Substitutions in a minibinder against a clostridial KNR4 protein

The target is the cell wall assembly/cell proliferation coordinating protein KNR4 from Clostridia. Its site is mostly loop, mixing exposed backbone, aromatic rings and acidic side chains. A binder must fit this uneven surface while compensating for the water it strips from polar groups. Binding effects and structures here are computational predictions, with no experimental measurements behind them.

Target sequence: MSVWNLLYKGLTGTHDYIKPNLPATQKQIFDVEKSLGYKLPTDLKELLLEMNGDNWLIFSTEQIMEINLSVRKLDCYMPLDCLLFFGGNGCGDYYGYPITHQDGVRDDSVFIWEHEYDSRIWKANNLEDLIKKYYNDEI

Starting helical minibinder, 94 residues: SRLARRTVRQLRRATNFVIFQYRVAHGPDNEEASEIEAKLDVLIDRFEAAVENNEPLSEADVEEAKALLRKLGEEESKHAIHFADKLKKLMENQ

Here is the predicted structure of the unmutated complex.
Amino acid sequence: MSVWNLLYKGLTGTHDYIKPNLPATQKQIFDVEKSLGYKLPTDLKELLLEMNGDNWLIFSTEQIMEINLSVRKLDCYMPLDCLLFFGGNGCGDYYGYPITHQDGVRDDSVFIWEHEYDSRIWKANNLEDLIKKYYNDEI
Amino acid sequence: SRLARRTVRQLRRATNFVIFQYRVAHGPDNEEASEIEAKLDVLIDRFEAAVENNEPLSEADVEEAKALLRKLGEEESKHAIHFADKLKKLMENQ
């Protein structure tokens, strides 16, 4: 039983509004990576291959592709191609990994982009930390 | 409490986002959206006041807000509806 399976078994038991999707396929992962121009971090890829979004915080592969491509086109904010978005809070704000020229996608921090004031705020050390903090009302 | 204040802020912000999505889908000048927005604004103002005064929410007001949110879209409003229910529970446990 994976770390993700154990985590979401606990979360669904205490949060009845989480609706885990079926696993993503390898093709769906490949299509996202090709479309966005970056490999997904190992933790995110493993999560999606077990559960393709939870229909609350964590986006599906289709949503990841759609949202990242859409926000990169916005011209009323500072550039948003410095984050790889993978989740949202239901308020129009997105969680993402930083993207740097040297390292590509960095998986050792998670930021939220808050659209109201174009804020870019650190929220978590990694994917597991984000999920735990979010569902424990810490963020 | 701090959690209740954060939750009513989340409700306000999620509600604004649902209305924005509805206007994107149906036009920025949609009359139905404007009518629902005005009603939701009044209800959320009452919830904010209840939080400020440390009072329970009106159950009827909560159910009306949820019904209005569902009219804007069941899937789109699921976070806002959740925050309304969460706030109701938080204010009952004060």

Each variant is compared with the parent sequence, the best design so far. Substituted positions always belong to the binder.

Variant 1 changes R to Q at position 6, A to M at 14 and K to E at 78, and is strongly disfavored by the calculation. In the parent, R6 on helix 1 and K78 on helix 4 hydrogen-bond to the target backbone at D137 and N55, respectively. Losing these bonds may matter, but the variant cannot be placed reliably.

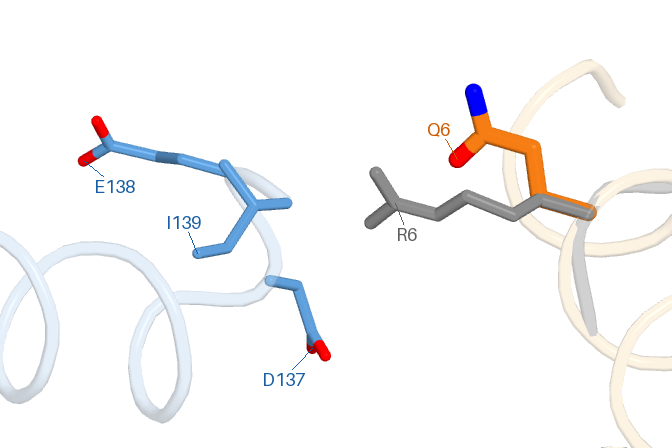
R to Q at position 6, overlaid on the parent pose near target D137 and I139, with the old side chain gray, the new orange and target residues blue. Only one of the repeated predictions is pictured each time, with dashes for its possible hydrogen bonds; the discussion ignores those that don't recur across predictions.

Variant 2, with R to V at position 13, K to V at 78 and H to W at 79, is a far poorer predicted binder. Its pose is uncertain. Valine cannot reproduce R13's salt bridges to target D93 and E116, and tryptophan may crowd the space H79 occupies against target W56 and G90.

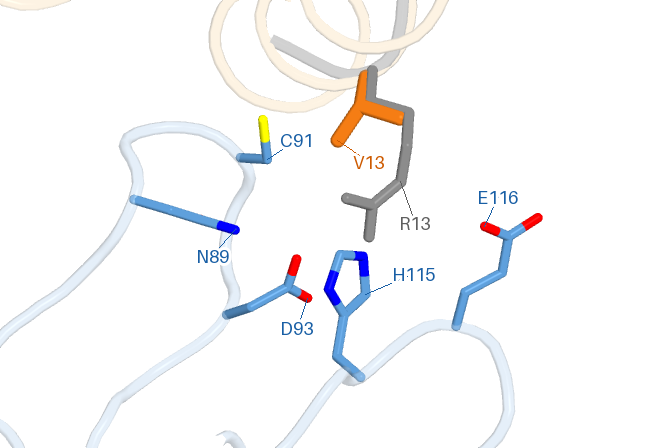
R to V at position 13, overlaid on the parent pose near target C91, D93 and E116.

Variant 3 changes L to I at position 3, R to L at 6 and K to R at 78, and is expected to hurt greatly. Positions 3 and 6 lose their packing and hydrogen bond with target D137. R78 still bonds to target N55 but leaves W56, suggesting that charge alone does not replace lysine's fit.

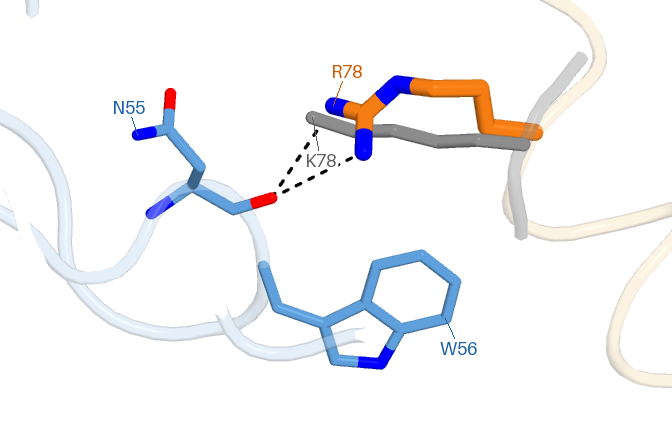
K to R at position 78, beside target N55 and W56.

Variant 4 changes R to S at position 9, R to L at 13 and F to I at 17, and is expected to help. Position 9 has no stable contact either way. L13 gives up the salt bridges but stays against target C91, while I17 still covers target C91 and G92. Binder Q10 and F83 also settle against C91. Compact hydrophobic side chains may suit this loop, though no substitution is isolated. All three enter the parent sequence.

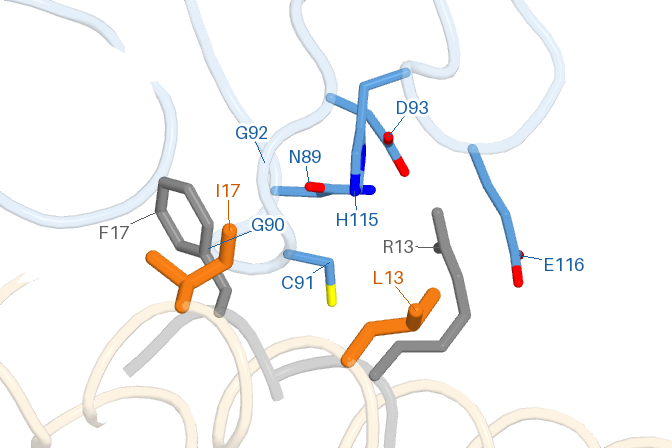
R to L at position 13 and F to I at 17, around target C91, G92, D93 and E116.

Variant 5, with L to F at position 3, R to F at 6 and K to H at 78, is predicted to be very harmful. No dependable pose emerges. Rings may be poor replacements for the flexible donors that reach the target backbone at D137 and N55.

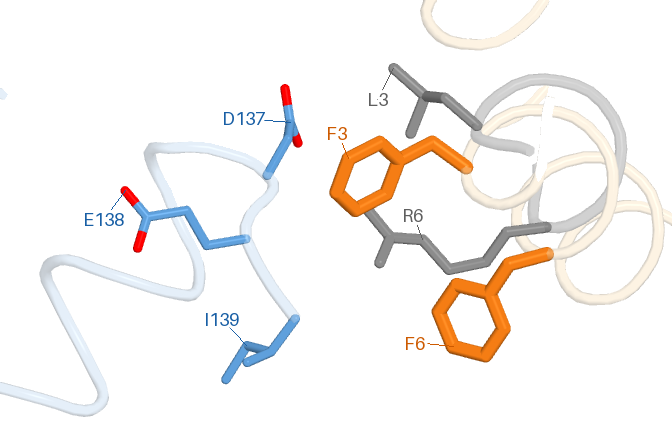
R to F at position 6 and L to F at 3, near target D137 and I139.

Variant 6 changes A to R at position 14, I to V at 17 and K to R at 86, and is strongly disfavored by the calculation. Its placement is unresolved. A14 grazes target G90 and C91 in the parent, so arginine may lack room there.

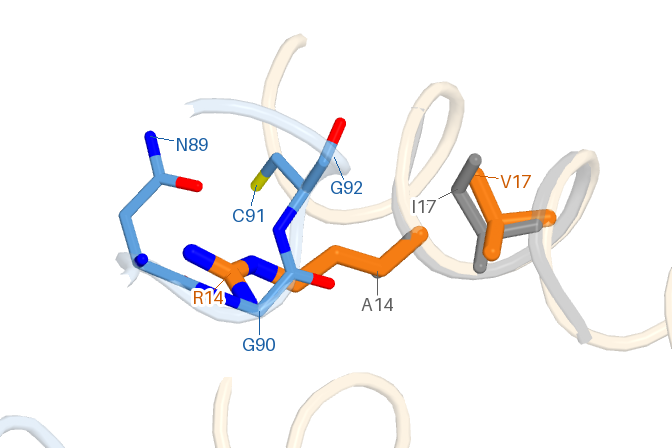
I to V at position 17 and A to R at 14, overlaid on the parent pose near target G90, C91 and G92.

Variant 7 combines L to R at position 13, I to Y at 17 and A to E at 60, giving a much poorer predicted binder. R13 regains a salt bridge to target D93, Y17 keeps the loop contacts, and E60 has no steady partner. Binder L3 and R6 gain packing against target D137, while Q10 and F83 lose theirs against C91. The salt bridge may not repay the cost of desolvating arginine.

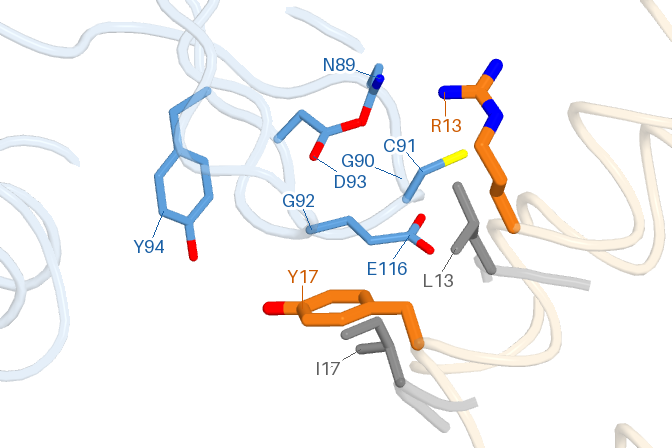
I to Y at position 17 and L to R at 13, near target C91, G92 and D93.

Variant 8, with R to T at position 6, H to N at 26 and E to D at 32, is expected to hurt badly. Of these positions, only 6 touches the target in the parent. Threonine loses the bond to target D137 and the packing against I139, the likeliest cause.

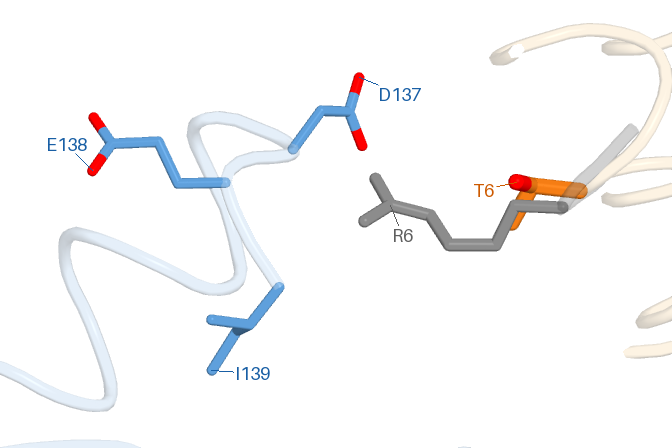
R to T at position 6, near target D137 and I139.

Variant 9 changes L to R at position 13, I to F at 17 and H to P at 79, and is a far poorer predicted binder. The pose shifts, taking R13 to target C76 and D118, and F17 to target M78, P79 and R120. Proline loses histidine's hydrogen bond to the target W56 backbone and may distort helix 4.

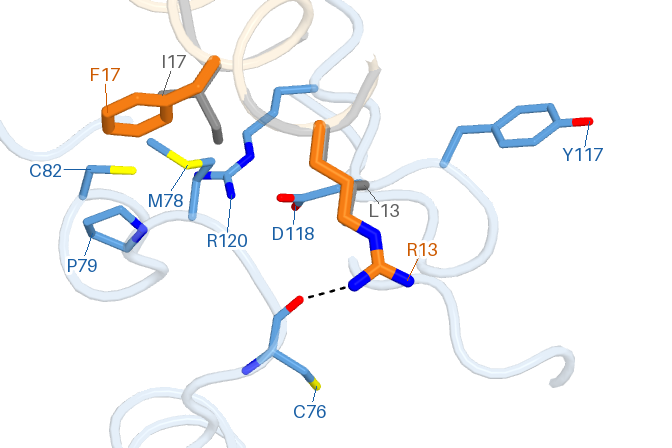
I to F at position 17 and L to R at 13, with the parent overlaid on the new pose near target C76, M78, D118 and R120.

Variant 10 combines I to Y at position 17, F to R at 20 and A to E at 60, giving a better predicted binder. Where F20 had no stable contact, R20 hydrogen-bonds to target H115. Y17 covers target C91 and G92, and E60 stays out of contact. Binder L3 gains packing against target D137, while Q10 and F83 lose theirs against C91. Variant 7 shares Y17 and E60, so the difference between them lies in keeping L13, adding R20, or both. This becomes the parent sequence.

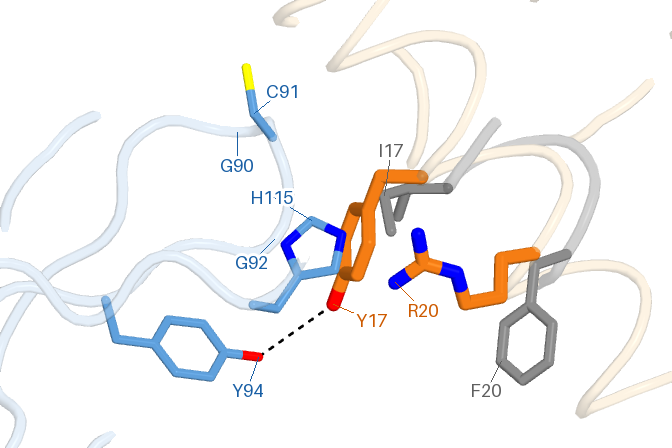
I to Y at position 17 and F to R at 20, near target C91, G92 and H115.

Variant 11, with L to F at position 13, F to Y at 83 and K to S at 86, is predicted to be very harmful. F13 still meets target C91, and Y83 adds a hydrogen bond to the target N89 backbone. However, target D137 loses both its salt bridge with K86 and its packing with L3, which may outweigh that gain.

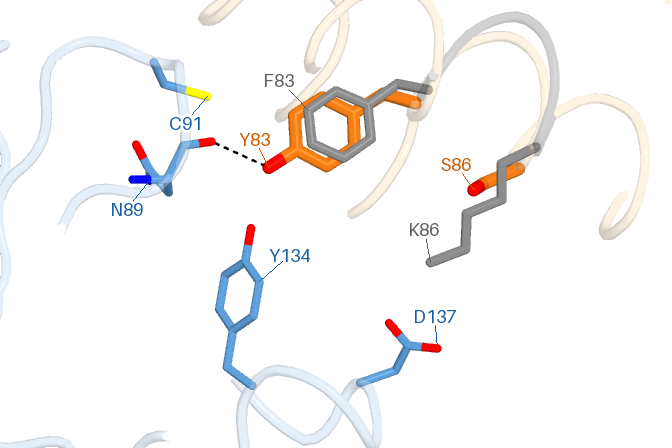
F to Y at position 83 and K to S at 86, near target N89 and D137.

Variant 12 changes L to R at position 3, L to M at 13 and K to E at 86, and is disfavored by the calculation. M13 retains contact with target C91. E86 puts a negative charge beside target D137, a likely repulsion that R3's new salt bridge to D137 may partly offset.

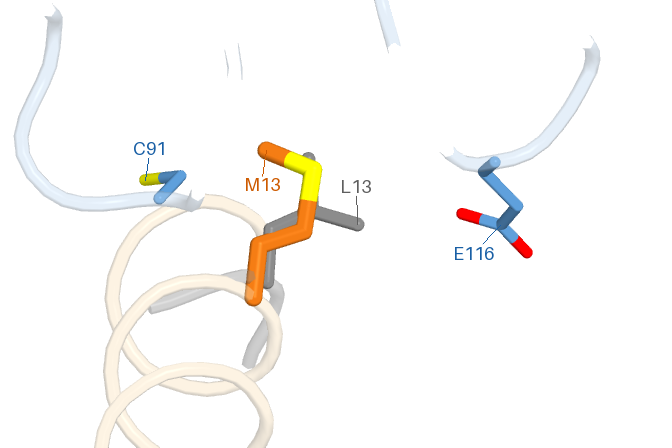
L to M at position 13, beside target C91 and E116.

Variant 13, with R to V at position 6, Q to S at 10 and H to Y at 79, is expected to hurt. S10, like glutamine, only brushes target C91. Y79 preserves histidine's contacts and adds target N89, so suspicion falls on V6, which no longer holds target D137 or I139.

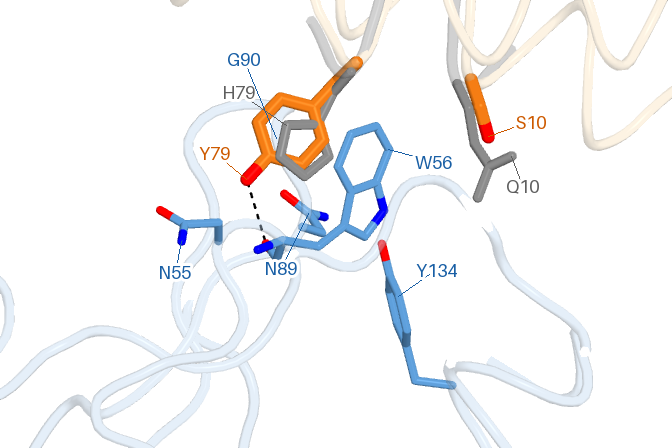
H to Y at position 79 and Q to S at 10, with target W56, N89 and G90.

Variant 14 changes L to A at position 13, A to P at 14 and R to E at 20, and is a much poorer predicted binder. A13 and P14 both rest against target C91, but proline may disrupt helix 1. E20 loses the hydrogen bond to target H115, and L3 slips from target D137.

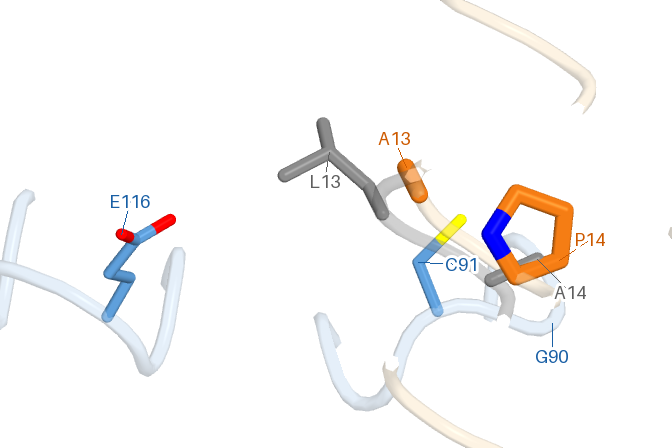
A to P at position 14 and L to A at 13, near target G90 and C91.

Variant 15, with L to A at position 3, H to R at 79 and F to P at 83, is strongly disfavored by the calculation. No trustworthy pose is found. Arginine may not reproduce histidine's fit against target W56, and proline may break helix 4.

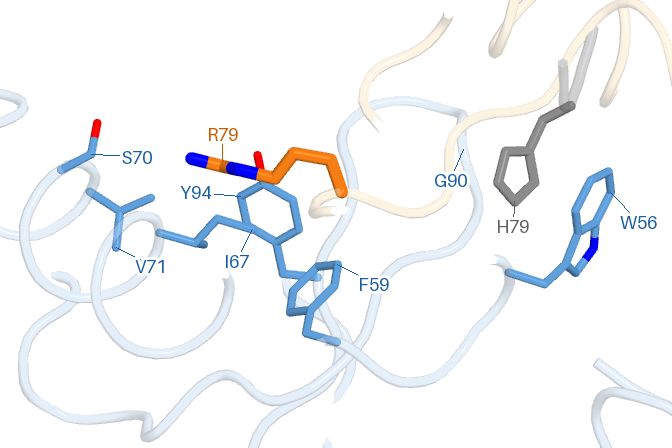
H to R at position 79, overlaid on the parent pose near target W56 and G90.

Variant 16 changes Y to G at position 17, K to P at 78 and F to Y at 83, and is expected to hurt severely. The complex is poorly defined. Glycine and proline replace side chains that covered target C91 and W56, respectively, and both tend to destabilize helices.

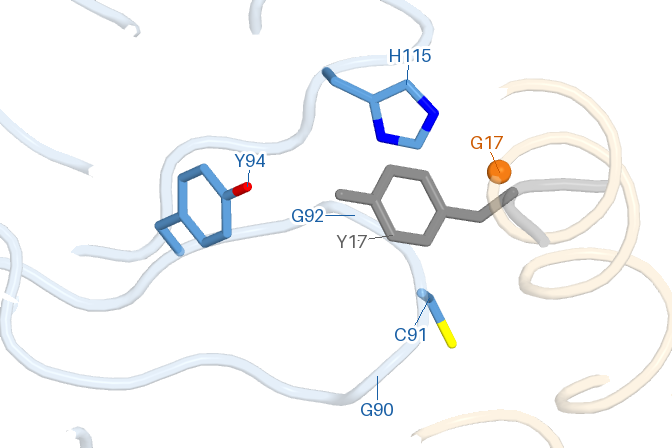
Y to G at position 17, overlaid on the parent pose near target C91 and G92.

Variant 17, with R to A at position 6, F to L at 83 and K to Y at 86, is predicted to be very harmful. It cannot be positioned reliably, perhaps because both basic partners of target D137 disappear together.

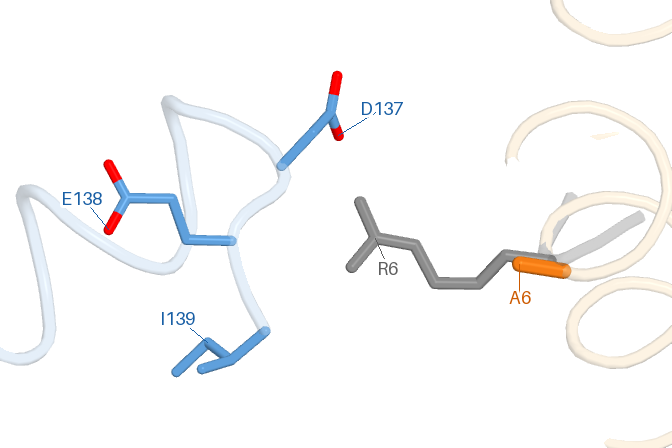
R to A at position 6, overlaid on the parent pose near target D137 and I139.

Variant 18 changes L to I at position 13, Y to S at 17 and K to M at 78, and is a far poorer predicted binder. I13 stays against target C91, joined by binder Q10 and F83, but S17 no longer covers that loop. M78 keeps contact with target W56 yet cannot donate the hydrogen bond to N55. Either loss could contribute.

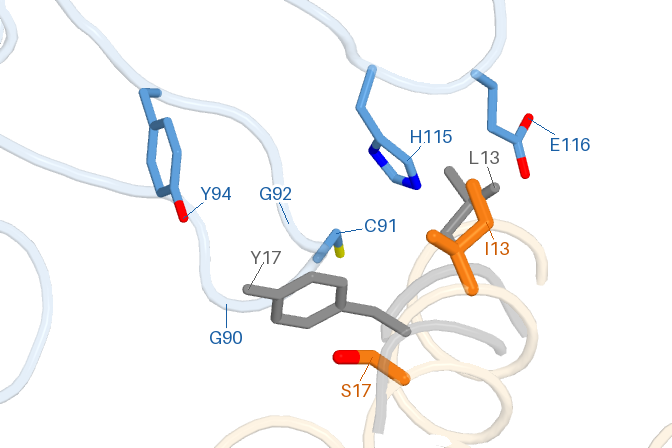
Y to S at position 17 and L to I at 13, near target C91 and G92.

The best design is variant 10, a far better predicted binder than the start, with a confidently modelled interface. It differs from the start by S9, L13, Y17, R20 and E60.

Final sequence: SRLARRTVSQLRLATNYVIRQYRVAHGPDNEEASEIEAKLDVLIDRFEAAVENNEPLSEEDVEEAKALLRKLGEEESKHAIHFADKLKKLMENQ

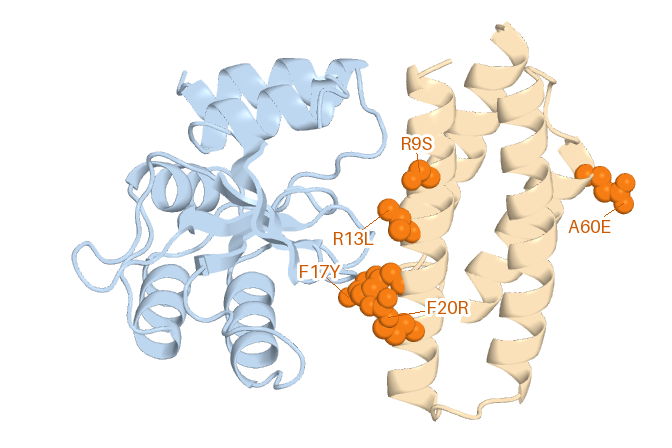
The final complex, with the target pale blue, the binder pale orange and side chains changed from the start as orange spheres.

On helix 1, the predictions favor hydrophobic cover for target C91 and G92, with leucine at 13 and tyrosine or isoleucine at 17. Flanking this, R20 reaches target H115, while L3 and R6 hold target D137. On helix 4, they favor K78 and H79 bonding to the target backbone at N55 and W56, and K86 pairing with target D137. Binder H82, never varied, lies against the target's Y17 and W56.

The calculation disfavors variants that replace R6, K78, H79 or K86, shrink position 17, enlarge A14 or put proline in either contacting helix. Because substitutions come in groups, each of these preferences remains an inference.